User: What surface does this minibinder cover on its target, a DUF4259 domain-containing protein from Sebaldella?

Target sequence: MGAWGVRALDSDEGLDVFDEFTDYCIENDEIKMGDLLEHFKETGFLPEKPEEIDFLYDHTVMVLAELLEEYHKNGKVIINYENDDDEDIEEEITNISFDKENVSFLIEQISDILKPKDEMHETYELWEDSDSFQEWKEHNLVLLKTLKEIKDNL

Starting binder: MLRRLMRLFRDPDFLRRFFEEMIDPAGLSPRARARFQRAYDAGKFNSLLGKRLYRRYRRYRRRAAQ

Backbone model:
């Protein structure tokens, strides 16, 4: 299971996604969700075709939802990286933009992840066997509620 | 170090040797290991996957040191 909490960000796969998000933020002056989603397709974090769903791709969606929730609540996301002098840098990202279509994509994907015995999204079955299943499910239901609120206010 | 490593990954022979040396010590779950191995076997292990494997290794080592 490679996870130490119920958030996607509490997992190795989630941290892989967050590392790529951090690289994207370092390389771009503005963070447009549509462009970020295309970047994730280009770098192997989202499928080119819907039938290519994968455990990692589920984590990309869940991480993006968790980051958008953080951004919504705090007006920022915190990233950490090493600069060219090997110094640890903490940076506040305050320039994320997104539209209803972007949020609808996340809502749709997380709804699909939460369907029992969905052969395309194996994440549910893996969590169902854990002691933390109910906490994981509740966490993602709260994310869905938050995403719907964000969408309604756009 | 990551920036220097990414430059070395431009050399396909270095990238191949990196996979062969790092796939076992990176502390990967069976599922994660299989995903990297399939990419390698298919000739699709590239610099981006090298970056991911390196970062997995770094996190594993940091946890083990605590």
């Amino acid at each position: 299971m490679g996870a130490w909490g119920v958030r996607a960000l509490d997992s190795d796969e989630g941290l892989d996604v967050f590392d790529e998000f951090t690289d994207y933020c370092i390389e771009n002056d503005e963070i447009k969700m549509g462009d970020l989603l295309e970047h994730f397709k280009e770098t192997g974090f989202l499928p080119e075709k819907p039938e290519e769903i994968d455990f990692l791709y589920d984590h990309t969606v869940m991480v993006l939802a968790e980051l958008l929730e953080e951004y919504h609540k705090n007006g920022k996301v915190i990233i950490n990286y090493e600069n060219d002098d090997d110094e640890d840098i903490e940076e506040e990202i305050t320039n994320i933009s997104f539209d209803k279509e972007n949020v609808s994509f996340l809502i749709e994907q997380i709804s699909d992840i939460l369907k029992p015995k969905d052969e395309m999204h194996e994440t549910y079955e893996l969590w169902e066997d854990s002691d933390s299943f109910q906490e994981w499910k509740e966490h993602n239901l709260v994310l869905l509620k938050t995403l719907k609120e964000i969408k309604d206010n756009l | 170090m990551l920036r220097r490593l990414m430059r070395l990954f431009r050399d396909p022979d270095f990238l191949r040797r990196f996979f062969e040396e790092m796939i076992d010590p990176a502390g990967l779950s069976p599922r994660a290991r299989a995903r990297f191995q399939r990419a390698y076997d298919a000739g699709k292990f590239n610099s981006l996957l090298g970056k991911r494997l390196y970062r997995r290794y770094r996190r594993y080592r940091r946890r083990a040191a605590q």

Model: It covers an acidic helical face, including the target's Asp12, Glu13, Asp16, Asp19, Glu20 and Asp23, and a neighbouring patch around Thr43, Phe45 and Leu56. The binder's fourth helix lies along this surface, with its first and third helices reaching adjacent sites. All structures and binding outcomes here are computed predictions, not assay results.

User: Tag the binder's Arg55Val variant as better, worse or a tie against the parent sequence, meaning the best design so far.

Model: Predicted to be far worse. Arg55, in the fourth helix, lies against the target's Asp19 and forms a salt bridge with Asp23. Short, uncharged valine cannot make that bridge, and no reliable binding arrangement emerges.

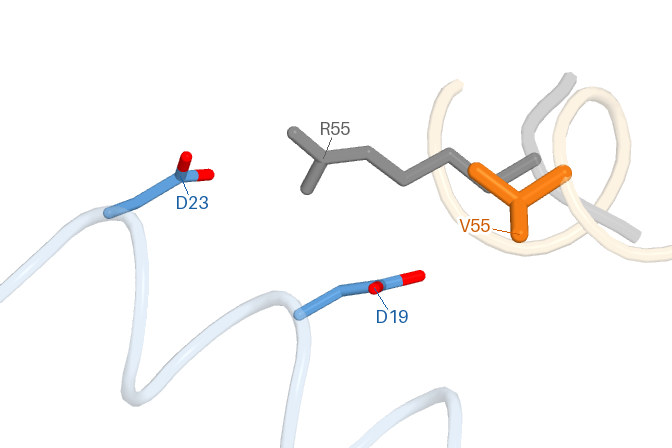
Arg55Val beside the target's Asp19 and Asp23, with the old side chain gray, the new one orange and target residues blue. Only one of the repeated predictions is pictured each time, with dashes for its possible hydrogen bonds; only those that persist from model to model count as bonds in the text.

User: Weaker or stronger: the binder with Arg56Gln?

Model: Much weaker, by prediction. Arg56 rests on the target's Asp12 and Asp16 and pairs its charge with Glu13 and Asp16. Glutamine is polar but neutral, which probably explains why the binder no longer docks convincingly.

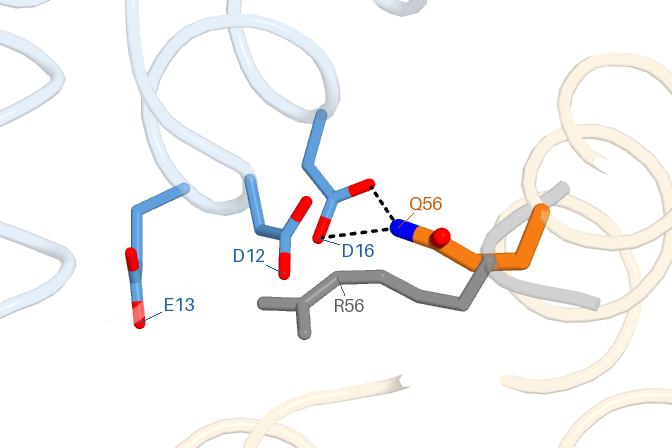
Arg56Gln with the target's Asp12, Glu13 and Asp16.

User: Does binding get worse or better with Glu20Pro in the binder?

Model: Much worse, most likely. The binder's Glu20, in its second helix, has no consistent contact with the target, yet the variant's placement becomes uncertain. Proline lacks the backbone hydrogen a helix needs, so it may disturb the fold.

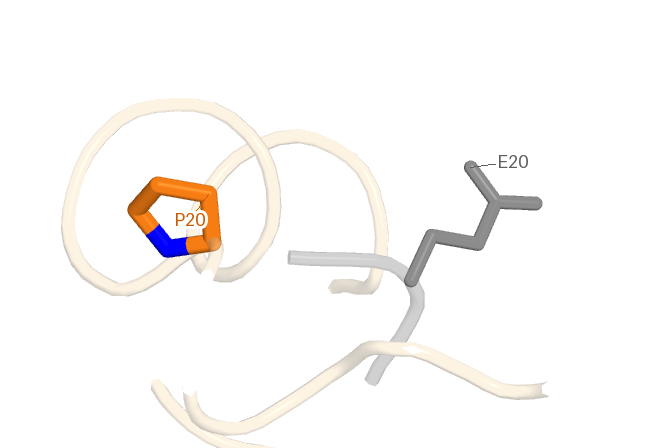
The binder's Glu20Pro laid onto the parent's pose, with no target residue close enough to draw.

User: How does Arg52Lys stack up against the parent sequence?

Model: Far behind it in predicted binding. Lysine keeps arginine's contact with the target's Phe45 and adds a hydrogen bond to the Gly44 backbone. Farther along the fourth helix, however, Arg59 loses its bridge to the target's Asp12 and Arg63 leaves Trp4. Those losses may outweigh the local gain.

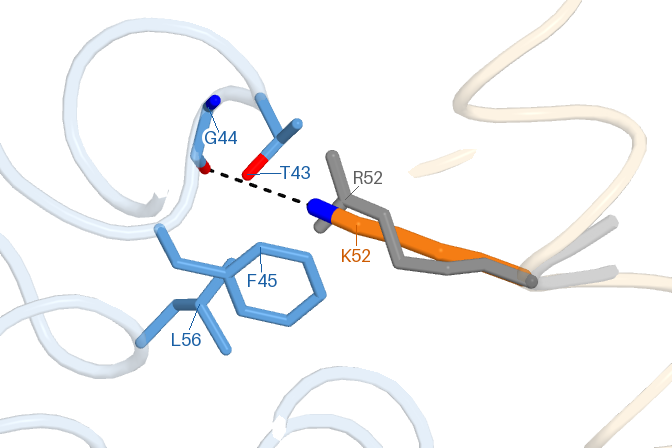
Arg52Lys with the target's Thr43, Gly44, Phe45 and Leu56.

User: Is Lys51Ile predicted to be an improvement?

Model: No, a large step backward. The binder's Lys51 bridges the target's Glu20 and Asp23. Isoleucine offers these carboxylates only hydrocarbon, a likely reason that no dependable complex is predicted.

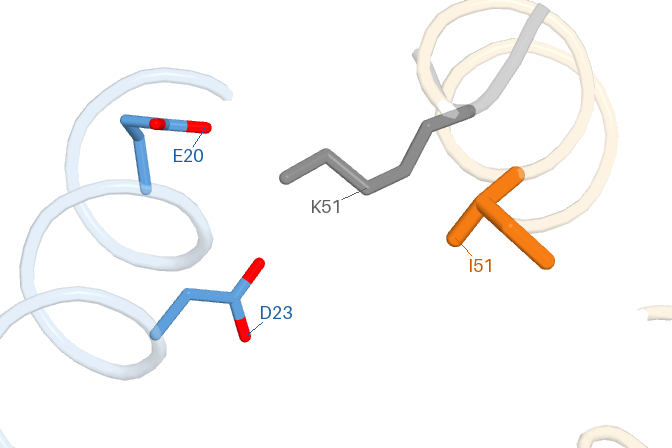
Lys51Ile with the target's Glu20 and Asp23.

User: Does Leu48Gln lose or gain affinity?

Model: It gains predicted affinity and becomes the parent sequence. Leu48, early in the fourth helix, sits against the target's Thr43, whereas glutamine only grazes the target's Glu20. A polar amide may suit this acidic edge, though so faint a contact does not really explain the gain.

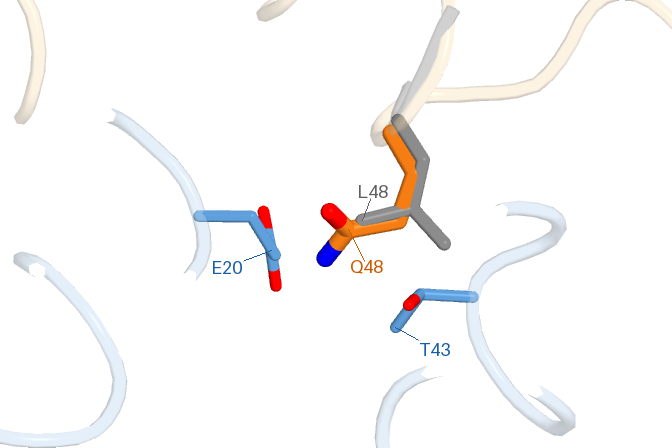
Leu48Gln with the target's Glu20 and Thr43.

User: Better, worse or a tie for Arg63Gln?

Model: Worse, the predictions say. Near the binder's C-terminus, Arg63 lies on the target's Trp4 and forms a salt bridge with Asp12. Glutamine holds neither contact, presumably lacking the reach and charge.

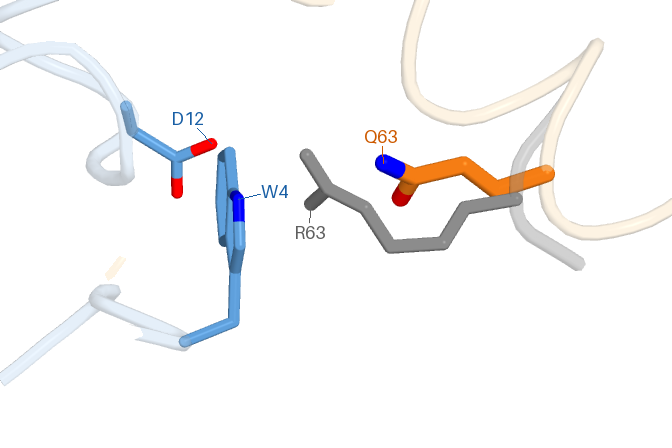
Arg63Gln with the target's Trp4 and Asp12.

User: Is the Arg59His variant weaker or stronger?

Model: Predicted to be much weaker. Arg59 bridges the target's Asp12, Asp16 and Asp19 while touching Leu15. Histidine keeps Leu15 but makes only a hydrogen bond to Asp19. The binder shifts, gaining contacts with the target's Asp86 and Asp12 while its Arg35 leaves Asp54 and Leu56 and its Lys51 leaves Glu20. Shorter and mostly neutral, histidine seems unable to anchor the helix.

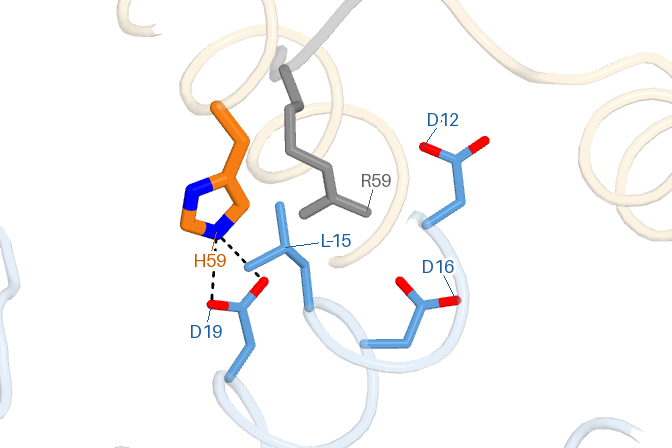
Arg59His with the target's Asp12, Leu15, Asp16 and Asp19.

User: Does Arg55Lys make binding worse or better?

Model: Far worse, most likely. Like arginine, lysine lies against the target's Asp19 and bridges Asp23, so the contacts do not explain the drop. Arginine's broad guanidinium group may grip the carboxylate in a way that lysine's amine cannot.

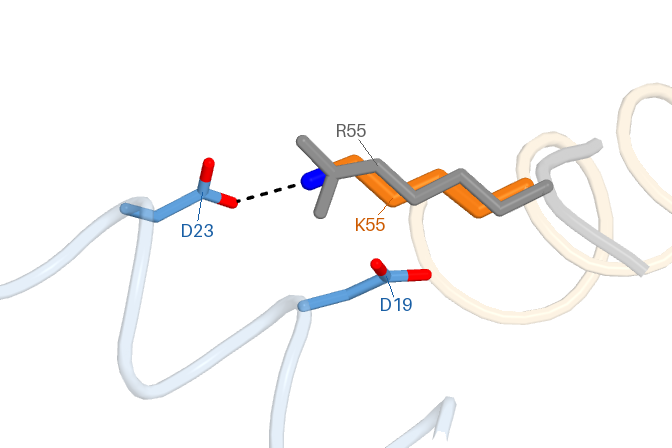
Arg55Lys with the target's Asp19 and Asp23.

User: Where does Arg52Val stand against the parent sequence?

Model: Ahead of it in the predictions, so it is carried forward alongside Gln48. In the parent, Arg52 touches the target's Asp16 and Phe45 and hydrogen-bonds to the Thr43 backbone. Valine keeps only Asp16, but the binder's Gln48 now hydrogen-bonds to the target's Glu20 and settles against Thr43. A compact side chain may let the helix seat better than long arginine or lysine does.

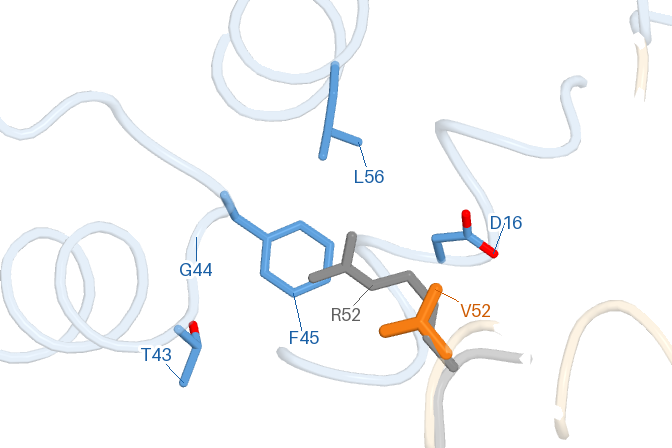
Arg52Val with the target's Asp16, Thr43, Gly44, Phe45 and Leu56.

User: Is Arg3Tyr expected to improve on the parent sequence?

Model: No, it is predicted to be roughly equal, and the parent stays. Arg3, in the first helix, forms a salt bridge with the target's loop residue Asp84, which tyrosine merely brushes. That bridge apparently contributes little.

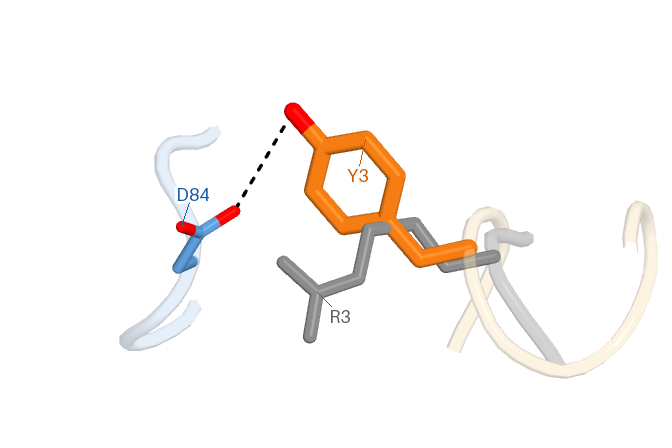
Arg3Tyr with the target's Asp84.

User: Does Arg3Met lose or gain affinity?

Model: Neither gain nor loss is predicted, so Arg3 remains. Methionine also trades the bridge to the target's Asp84 for a glancing touch. The pairing may be exposed to water, which would weaken its attraction.

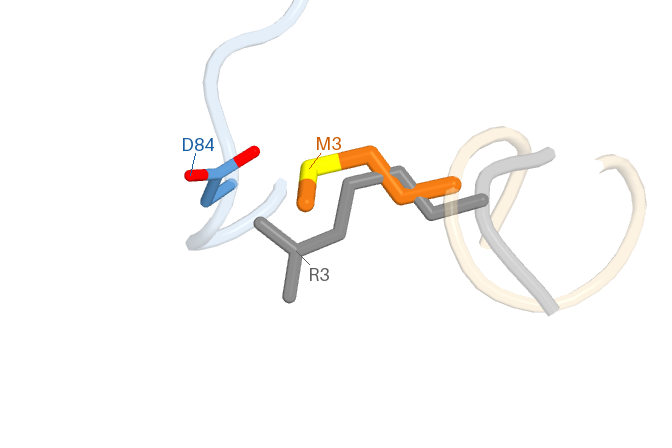
Arg3Met with the target's Asp84.

User: Tag Lys51Gly as better, worse or a tie.

Model: Far worse in the predictions. Glycine has no side chain to bridge the target's Glu20 and Asp23, and no credible docking results. It may also loosen the helix, but the similar outcome with isoleucine points to the missing charge.

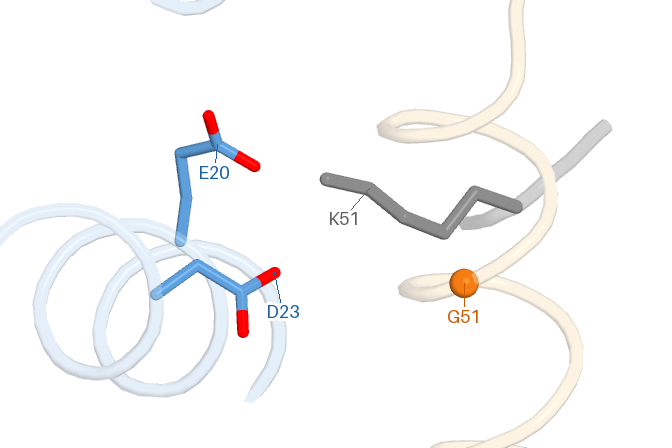
Lys51Gly with the target's Glu20 and Asp23.

User: Weaker or stronger with Arg35Lys?

Model: Much weaker, as modelled. Arg35, in the third helix, bridges the target's Asp54, rests on Leu56 and hydrogen-bonds to Tyr57. Lysine retains only the bridge, and a new pairing of the binder's Arg62 with the target's Glu82 does not compensate. The site seems to use arginine's shape as well as its charge.

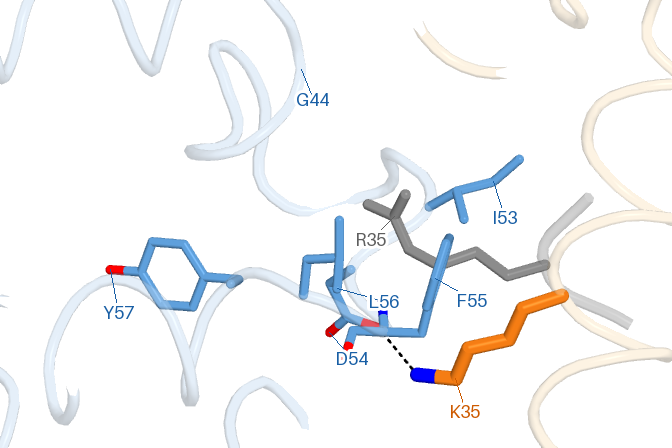
Arg35Lys with the target's Gly44, Ile53, Asp54, Phe55, Leu56 and Tyr57.

User: Does binding get worse or better with Gln48Phe?

Model: Much worse, most likely. Gln48 hydrogen-bonds to the target's Glu20 and lies against Thr43, while the phenylalanine variant finds no trustworthy position on the target. Its ring cannot make that hydrogen bond and may be too bulky. Leucine's poorer showing than glutamine also suggests a polar preference.

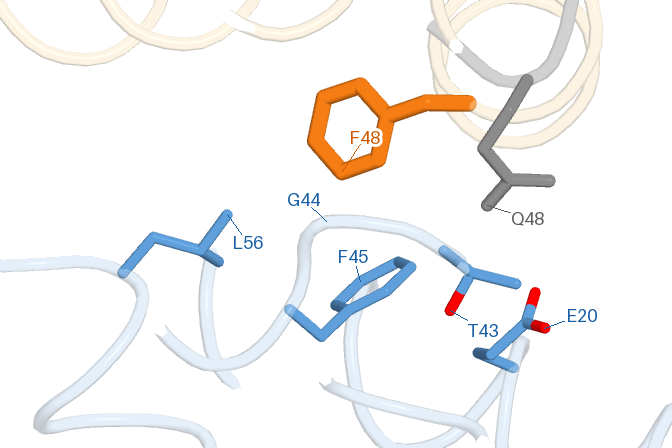
Gln48Phe with the target's Glu20, Thr43, Gly44, Phe45 and Leu56.

User: How does Arg55His compare with the parent sequence?

Model: It is predicted to fall far behind. Histidine still touches the target's Asp19, but the salt bridge to Asp23 becomes a hydrogen bond. Although the binder's Lys51 gains packing against Asp23, its Arg35 loses the bond to Tyr57 and its Arg59 the bridge to Asp12. Taken with valine and lysine, this suggests the site needs arginine's combination of reach, charge and shape.

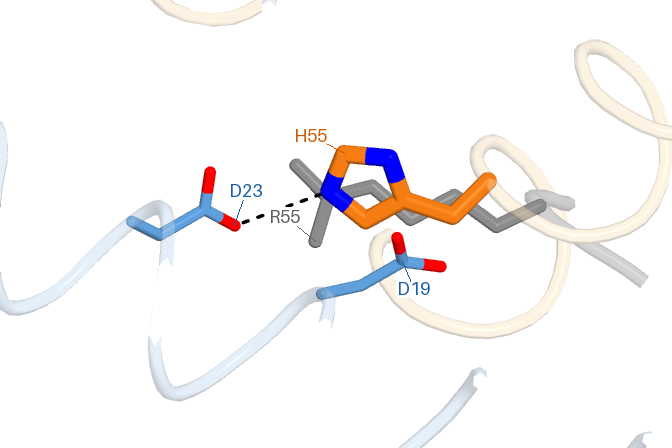
Arg55His with the target's Asp19 and Asp23.

User: Which design comes out best overall?

Model: The one carrying Leu48Gln and Arg52Val. It is predicted to bind far better than the starting binder, with a confidently modelled interface.

Final sequence: MLRRLMRLFRDPDFLRRFFEEMIDPAGLSPRARARFQRAYDAGKFNSQLGKVLYRRYRRYRRRAAQ

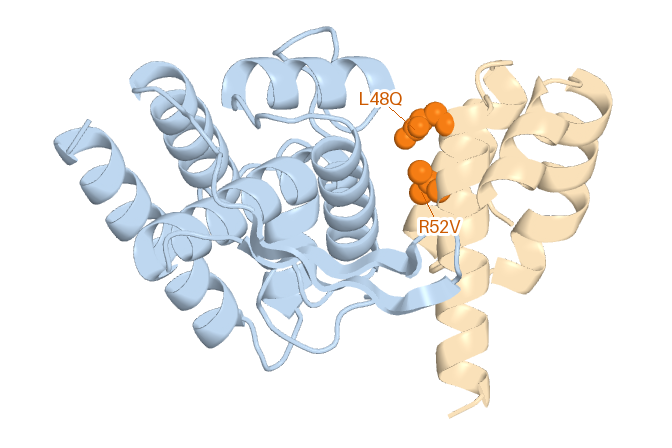
The whole final complex, with the target pale blue, the binder pale orange and the side chains that differ from the start as orange spheres.

User: What does this target want from a binder?

Model: The predictions favor a row of long, positive side chains along its acidic helix: Lys51 facing the target's Glu20 and Asp23, Arg55 facing Asp19 and Asp23, Arg56 facing Asp12, Glu13 and Asp16, and Arg59 facing Asp12, Asp16 and Asp19. The binder's Arg63 adds support at the target's Trp4 and Asp12, and Arg35 holds the patch formed by Asp54, Leu56 and Tyr57. The binder's Arg31 and Arg58 also form modelled bridges, to Glu122 and Glu82 respectively, but no variant tests them.

More charge is not always favored. Binder position 48 does best with polar glutamine and position 52 with compact valine, while position 3 tolerates tyrosine or methionine. The predictions argue against neutralizing the positive row, substituting lysine at 35, 52 or 55, placing a bulky aromatic ring at 48, or putting proline into the second helix at position 20.